Researcher: The target is an SRPBCC domain-containing protein from Pseudomonadota.

Target sequence: MVATTSAAVQRNERTVVITRVFDAPRELVWKAWTDPRHVAQWWGPQGFTNPVCEMDVRPGGALRIVMRAPDGAEHPMRGVFREILEPERLVFIAVAEDENGSPLLEALTTVTFAEQGGKTKLNVHARAVGLAVVAERMLEGMQAGWTQSLERLEAHMAGA

Starting minibinder: SSEEKVEMLMALLRALMEMHNAFAELEEAFEERVEELEDSEDPEDREEREILEEYIEIIRRIKKPLREEIFRVMRRIAGA

Co-folded model of the target and the binder:
């Protein structure tokens, strides 16, 4: 019996579920999620850019995004696609890292795309587990971050 | 079941991440101590610095396969 404080770390968990309707056909929203040239334009909170956005969109394919905050700080993420059911379902597992490559947070994200009268009903289900106190702020910000990212996607779709 | 397999692999993923980070924290502490000793001419301080520098390199060699295994487990989760 080792009563490790890691039990408290292991319970540092958040689930975000967002549903949003996009005024675009499902195939266009799907492309915006699966083409790294599109993803680089909308991914992340307002004000972030994506100097690295690499995606091998197939089961087992690698995903790598480096977000850059307005102050220049970089936030790497590495992932692997689990399920690609075009154009309706996308599943991936990802690990957010600090600037030195240390893992901070792991998340399993499921995205579904449902047709709704010529529009797309998108659902994002993201379950994340953070390590240590440093990841607590990341978890607290997940809802706002995803909301802002999807707002950016909406603007992207309107300008496409 | 596929769901039980994913939960087991997620638990393994978390354990590997924790192990990696424990070594990263130790590496950082050693690097800070090496920096404190950087300009000392005291023979005991120089010996301590050399020992710490050796263990920093060992820790880096330990962390690399841990990081590789984290990615491998992510692929197993993807295939589960």

Modeller: All structures and changes in binding discussed here are computed predictions, with no laboratory measurement behind them.

Researcher: What do the binder edits V6I, E7K and R67S do? Val6 grazes target Arg82 and Glu7 pairs with target Arg127. Arg67 forms a salt bridge with target Glu97 and hydrogen-bonds to target Gly101's backbone, close to the target's positive Arg78.

Modeller: The variant is a poorer predicted binder than the start. Ile6 rests against target Arg82, but Lys7 has no stable partner and Ser67 only brushes target Arg78. Losing both salt bridges probably outweighs the added packing.

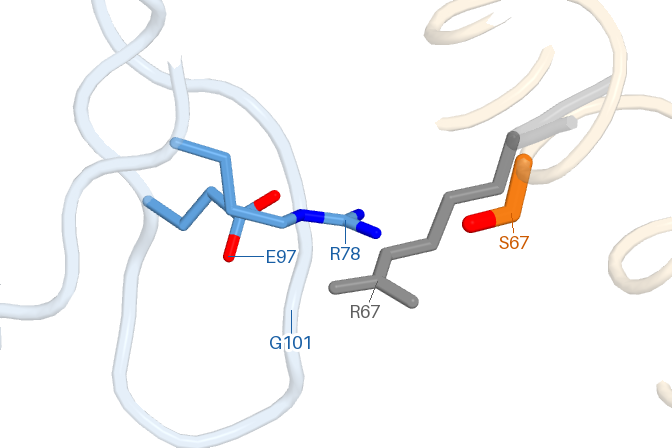
R67S, with the old side chain in gray, the new in orange, and target Arg78, Glu97 and Gly101 in blue. Throughout, dashed lines are the polar contacts of just the one model drawn; the text counts only contacts that most of the models share.

Researcher: What about V6D, F71D, M74D and A78Q? Val6 lies near target Arg82 and Phe71 against target Arg78. Met74 covers target Gly79, Ile93, Ala94 and Val95, while Ala78 meets target Val80 and Arg82.

Modeller: That gives a far poorer predicted binder, with no reliable placement on the target. Burying aspartate 74 against nonpolar strand residues is a plausible cause, though it isn't isolated.

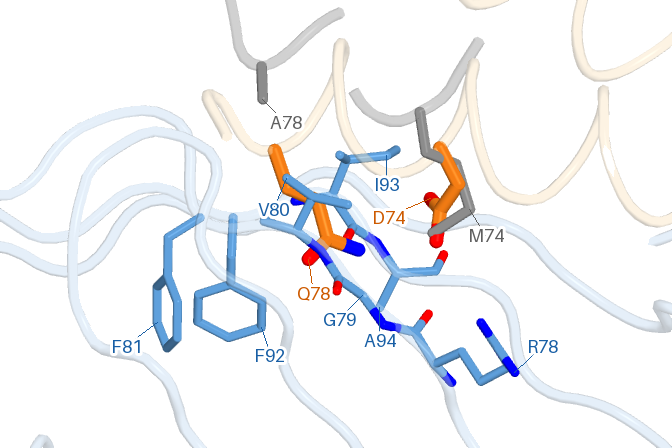
M74D and A78Q laid onto the earlier pose, near target Gly79, Val80, Ile93 and Ala94.

Researcher: And R14K, F71I and I77W? Arg14 pairs with target Glu106 and touches target Val129, Phe71 meets target Arg78, and Ile77 contacts target Ile93, with a backbone hydrogen bond to target Arg82.

Modeller: This is a poorer predicted binder. Lys14 loses the salt bridge, while Ile71 keeps its partner. Trp77 spreads over target Arg82, Val91, Phe92, Ile93 and Leu108, but binder Leu13, Met74 and Ala78 each lose a contact. The bulky ring may unsettle its neighbours.

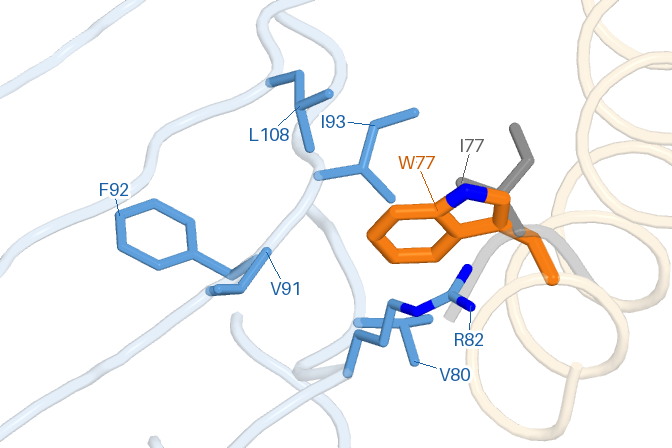
I77W among target Arg82, Val91, Phe92, Ile93 and Leu108.

Researcher: How about E18R, F71D and I77M? Glu18 skims target Gln10 and Leu131, Phe71 leans on target Arg78, and Ile77 on target Ile93.

Modeller: Together they make a much poorer predicted binder. No dependable pose emerges, so contacts cannot say which edit is responsible.

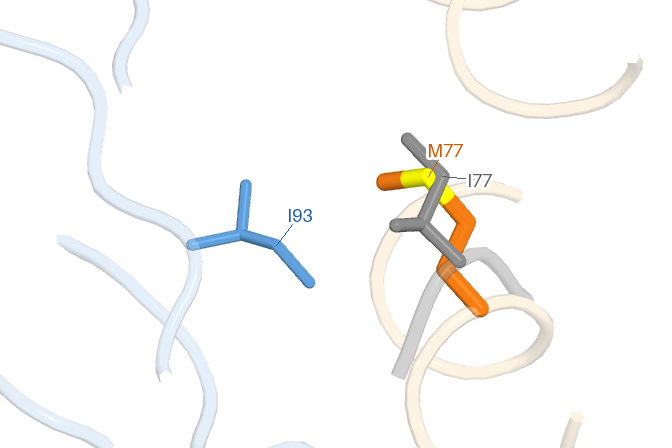
I77M beside target Ile93.

Researcher: Take E7V, I70F and A80L. Glu7 pairs with target Arg127, Ile70 just reaches target Pro103, and Ala80, at the binder's tail, has a backbone hydrogen bond to target Arg82.

Modeller: The result is a poorer predicted binder. Phe70 settles against target Pro103, but the salt bridge and the tail's hydrogen bond disappear. Those polar links may be worth more than the ring's packing.

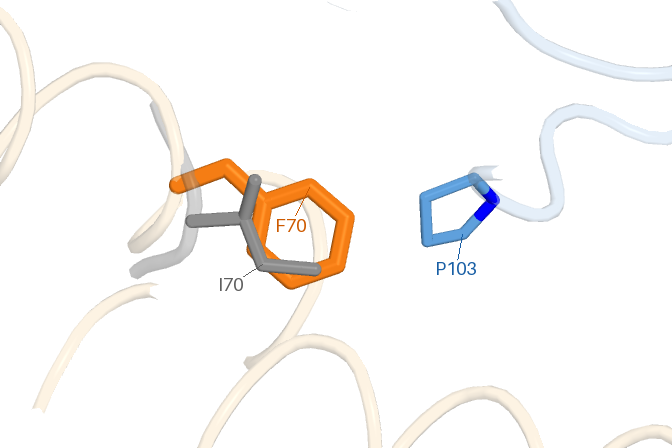
I70F beside target Pro103.

Researcher: What happens with M17E, R75L and A78L? Met17 lies across target Val95, Pro103, Leu105, Glu106 and Leu131. Arg75 and Ala78 both touch target Val80.

Modeller: It becomes a far poorer predicted binder, without a trustworthy pose. Glutamate 17 would bring charge into a largely nonpolar patch beside the target's negative Glu106, which could contribute.

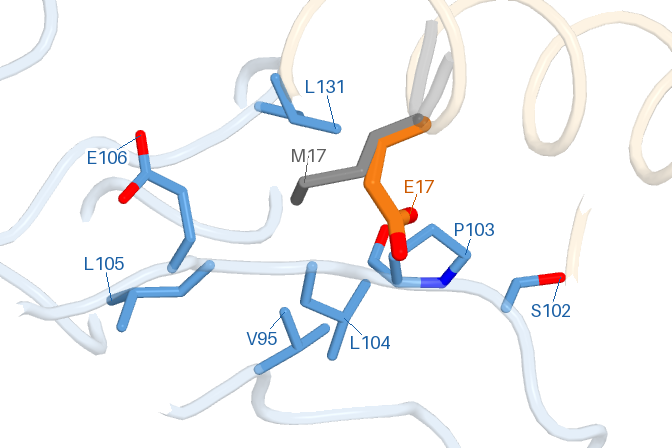
M17E laid onto the earlier pose, near target Val95, Pro103, Glu106 and Leu131.

Researcher: And R67K, M74Q and I77V? Arg67 links to target Glu97 and Gly101, while Met74 and Ile77 share the surface around target Ile93.

Modeller: A much poorer predicted binder results, and its placement is uncertain. A polar glutamine and a shorter valine may weaken the second helix's hydrophobic contact with the target's strands.

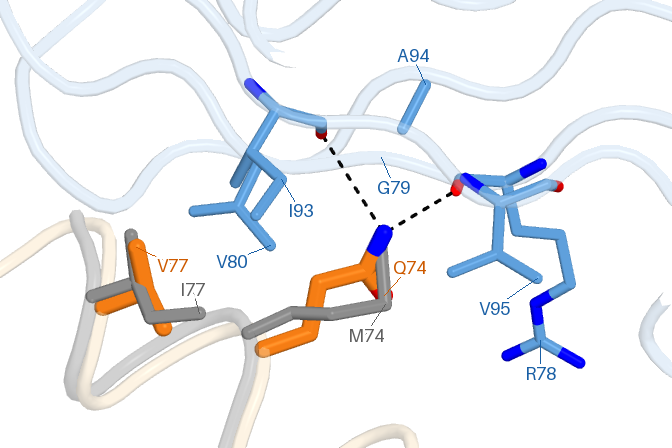
M74Q and I77V near target Gly79, Ile93, Ala94 and Val95.

Researcher: Consider E18Q, A24P, F71D and A80L. Glu18 grazes target Gln10 and Leu131, and Ala24 target Ser102. Phe71 contacts target Arg78, and Ala80 bonds to target Arg82.

Modeller: This variant is a far poorer predicted binder, with no convincing pose. Proline lacks the backbone NH that a helix uses, so it may distort the first helix, though the other edits could matter too. The start remains the best design so far.

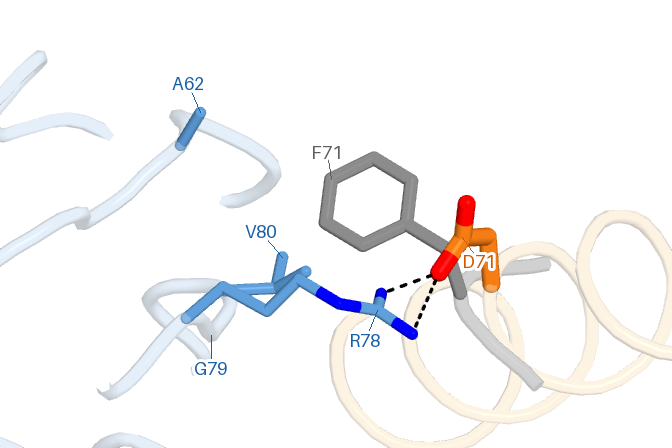
F71D near target Ala62, Arg78, Gly79 and Val80.

Researcher: What about M17A, H20F and R67K? Met17 spans the patch including target Val95, Pro103 and Leu131. His20 rests on target Ser102 and Pro103, and Arg67 links to target Glu97 and Gly101.

Modeller: That is a far better predicted binder, and all three edits carry forward. Ala17 still touches target Pro103 and Leu131, and Phe20 keeps histidine's loop contacts. Lys67 retains both polar links without the close approach to target Arg78. Binder Leu13 gains target Val95, and Met10 moves from target Ile93 to Leu108. Binder Arg14 gains target Leu131, leaving its salt bridge and the like charge of target Arg127. Less crowding and repulsion may explain the gain, but no single edit can be credited.

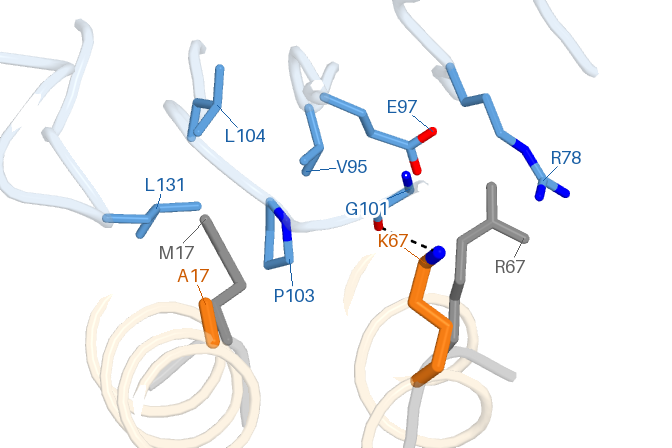
M17A and R67K with target Arg78, Glu97, Gly101, Pro103 and Leu131.

Researcher: On that design, what do L13K, I70L and A80M do? Leu13 contacts target Val95 and Glu106, Ile70 skims target Pro103, and Ala80 bonds to target Arg82.

Modeller: They yield a much poorer predicted binder that cannot be placed reliably. Lysine's charge may be unwelcome against target Val95, even with an acidic residue nearby.

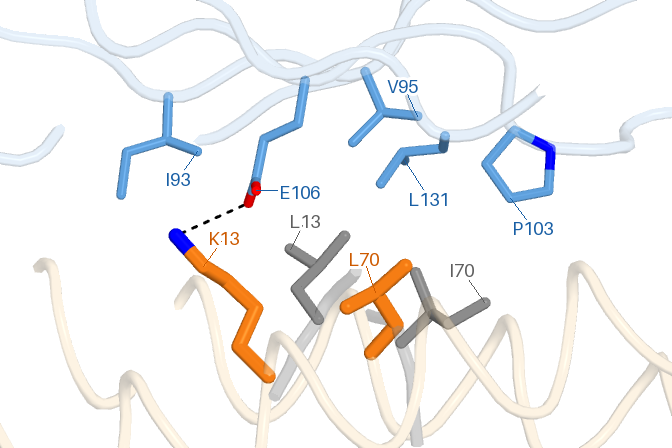
L13K and I70L near target Val95, Pro103 and Glu106.

Researcher: And S2D, M10W and L13P? Ser2 hydrogen-bonds to target Arg82, Met10 lies against target Glu106 and Leu108, and Leu13 against target Val95 and Glu106.

Modeller: The variant is a far poorer predicted binder, lacking a credible pose. Proline could kink the first helix, and tryptophan could be too large for its site.

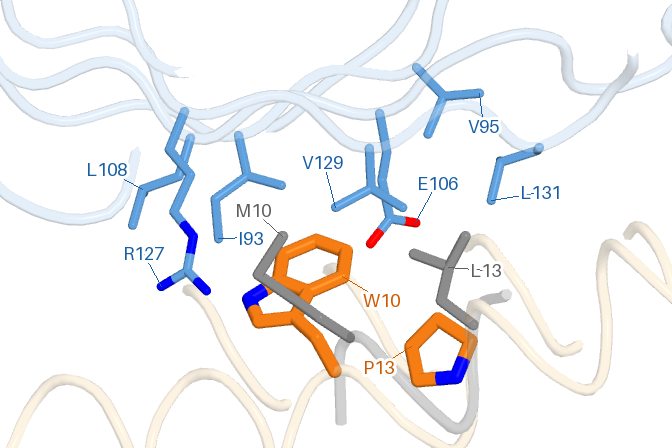
M10W and L13P near target Val95, Glu106 and Leu108.

Researcher: How do E7L, L13Q, K67L and R75N fare? Glu7 and Lys67 pair with target Arg127 and Glu97 respectively. Leu13 touches target Val95, and Arg75 target Val80.

Modeller: They make a poorer predicted binder, which docks differently. Gln13 hydrogen-bonds to target Gly60's backbone, Leu67 meets target Gly79 and Val95, Asn75 brushes target Arg64, and Leu7 has no lasting contact. The lost salt bridges may have helped set the orientation.

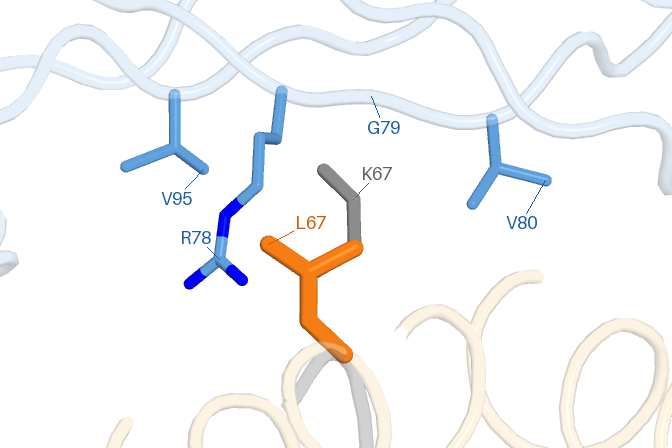
K67L, with the old binder laid onto the new pose, near target Gly79 and Val95.

Researcher: What about M10L, E18D and F71D? Met10 contacts target Glu106 and Leu108, Glu18 grazes target Leu131, and Phe71 rests on target Arg78.

Modeller: It is a comparable predicted binder, so the edits aren't kept. Leu10 makes only light contact, while Asp18 and Asp71 form salt bridges with target Arg11 and Arg78 respectively, perhaps offsetting lost packing. F71D is tolerated here, so it need not be what spoiled the earlier variants containing it.

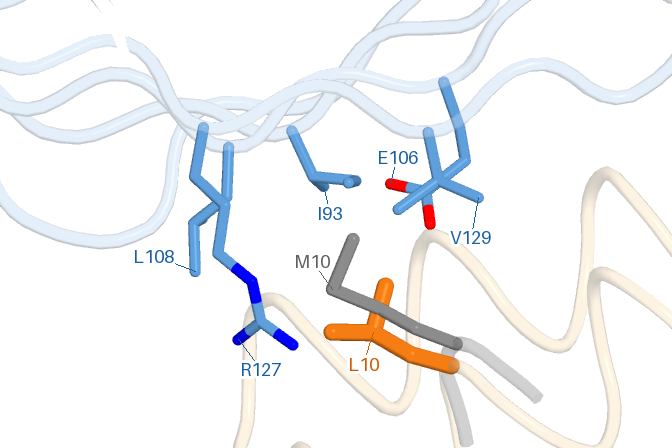
M10L near target Ile93, Glu106, Leu108 and Arg127.

Researcher: And M10L, M19E, A22Q and K67Y? Met10 touches target Glu106 and Leu108, Met19 and Ala22 have no regular target partner, and Lys67 links to target Glu97 and Gly101.

Modeller: This is a better predicted binder and becomes the best design so far, with all four edits. Tyr67 lies against target Arg78, Glu97 and Gly101, with a hydrogen bond to Glu97 and a backbone hydrogen bond to Arg78. Leu10 touches lightly, and Glu19 and Gln22 stay off the interface. Tyrosine's combination of ring and hydroxyl is the likeliest explanation, although no variant isolates it.

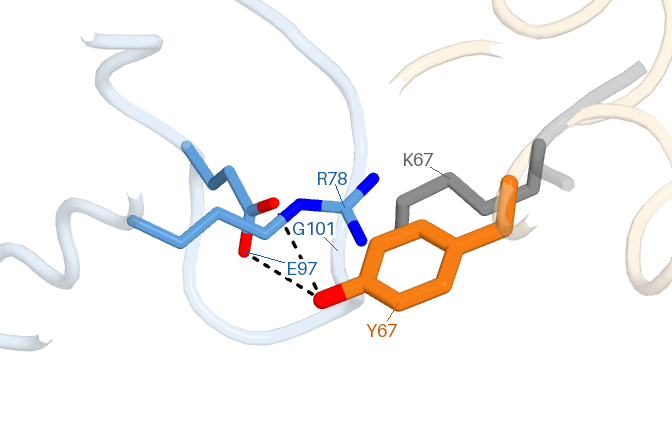
K67Y with target Arg78, Glu97 and Gly101.

Researcher: From there, what of R14M, A17L, A24D and I77V? Arg14 meets target Leu131, Ala17 target Pro103 and Leu131, and Ile77 target Ile93. Ala24 skims target Ser102.

Modeller: They produce a far poorer predicted binder with no settled pose. Leucine may crowd the space alanine fits, but the start accommodated methionine there, so size alone is an incomplete explanation.

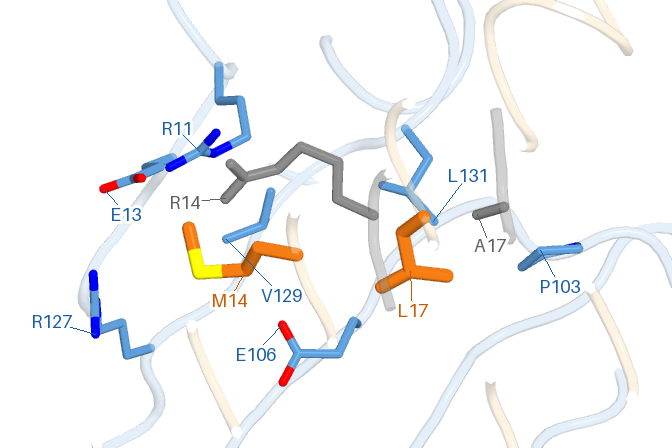
R14M and A17L near target Pro103, Glu106, Val129 and Leu131.

Researcher: Take E7R, L10K, Y67M and R75E. Glu7 pairs with target Arg127, which Leu10 brushes. Tyr67 engages target Arg78, Glu97 and Gly101, while Arg75 contacts target Val80 and bonds to target Gly60's backbone.

Modeller: That is a much poorer predicted binder, and the pose shifts. Arg7 has no stable partner, while Lys10, Met67 and Glu75 make only glancing contacts. Positive charge near target Arg127 and the lost hydrogen bonds probably both hurt.

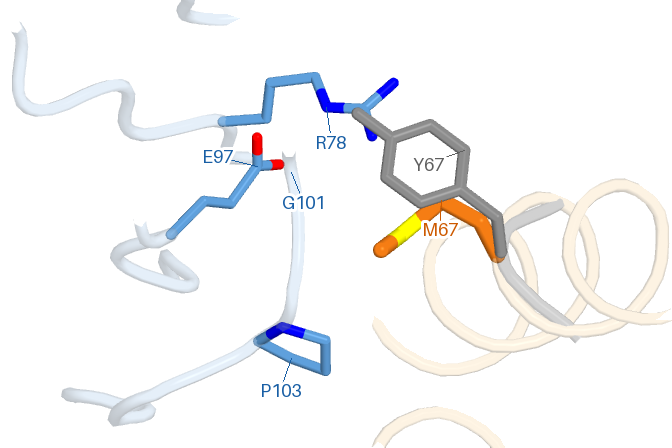
Y67M near target Arg78, Glu97, Gly101 and Pro103.

Researcher: How about M74L, A78G and A80V? Met74 covers target Arg78, Ile93, Ala94 and Val95, Ala78 meets target Val80 and Arg82, and Ala80 bonds to that arginine.

Modeller: The variant is a poorer predicted binder. Leu74 reaches target Gly79, Ile93 and Val95, Gly78 only grazes the surface, and binder Val80 keeps the backbone bond. Binder Phe71 and Arg75 lose their packing against target Val80, suggesting that the second helix sits less snugly.

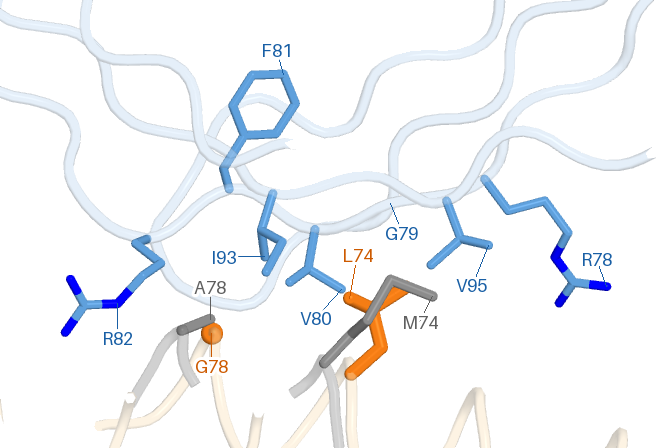
M74L and A78G near target Gly79, Val80, Arg82, Ile93 and Val95.

Researcher: Which design is best overall?

Modeller: The one carrying M10L, M17A, M19E, H20F, A22Q and R67Y, a far better predicted binder than the start.

Its sequence: SSEEKVEMLLALLRALAEEFNQFAELEEAFEERVEELEDSEDPEDREEREILEEYIEIIRRIKKPLYEEIFRVMRRIAGA

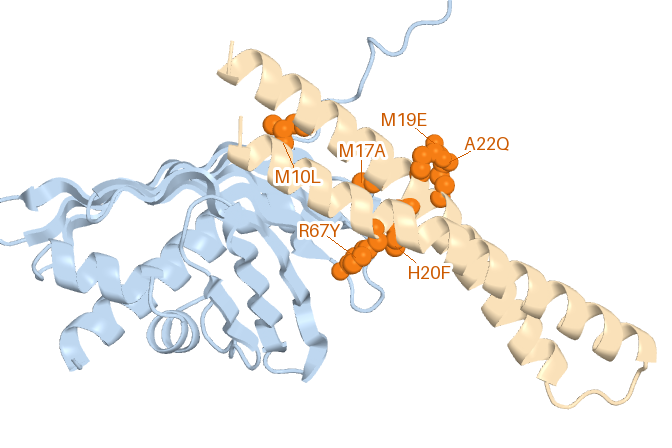
The final complex, with the target pale blue, the binder pale orange, and side chains that differ from the start as orange spheres.

Researcher: What does this target want from a binder?

Modeller: The edits came in groups, so individual preferences are inferred. On the binder's first helix, the predictions favor acidic Glu7 facing target Arg127, nonpolar Leu13 on target Val95, small Ala17 against target Pro103 and Leu131, and aromatic Phe20 on the target's Gly101 to Pro103 loop.

On the second helix, they favor Tyr67 packing and hydrogen-bonding at target Arg78 and Glu97, with nonpolar Met74, Ile77 and Ala78 covering the strands around target Val80 and Ile93. Binder position 71 can meet target Arg78 with a ring or, in one setting, an acid. The predictions disfavor variants that remove binder Glu7, put proline within the first helix, or place charged or polar side chains at binder positions 13, 17 or 74.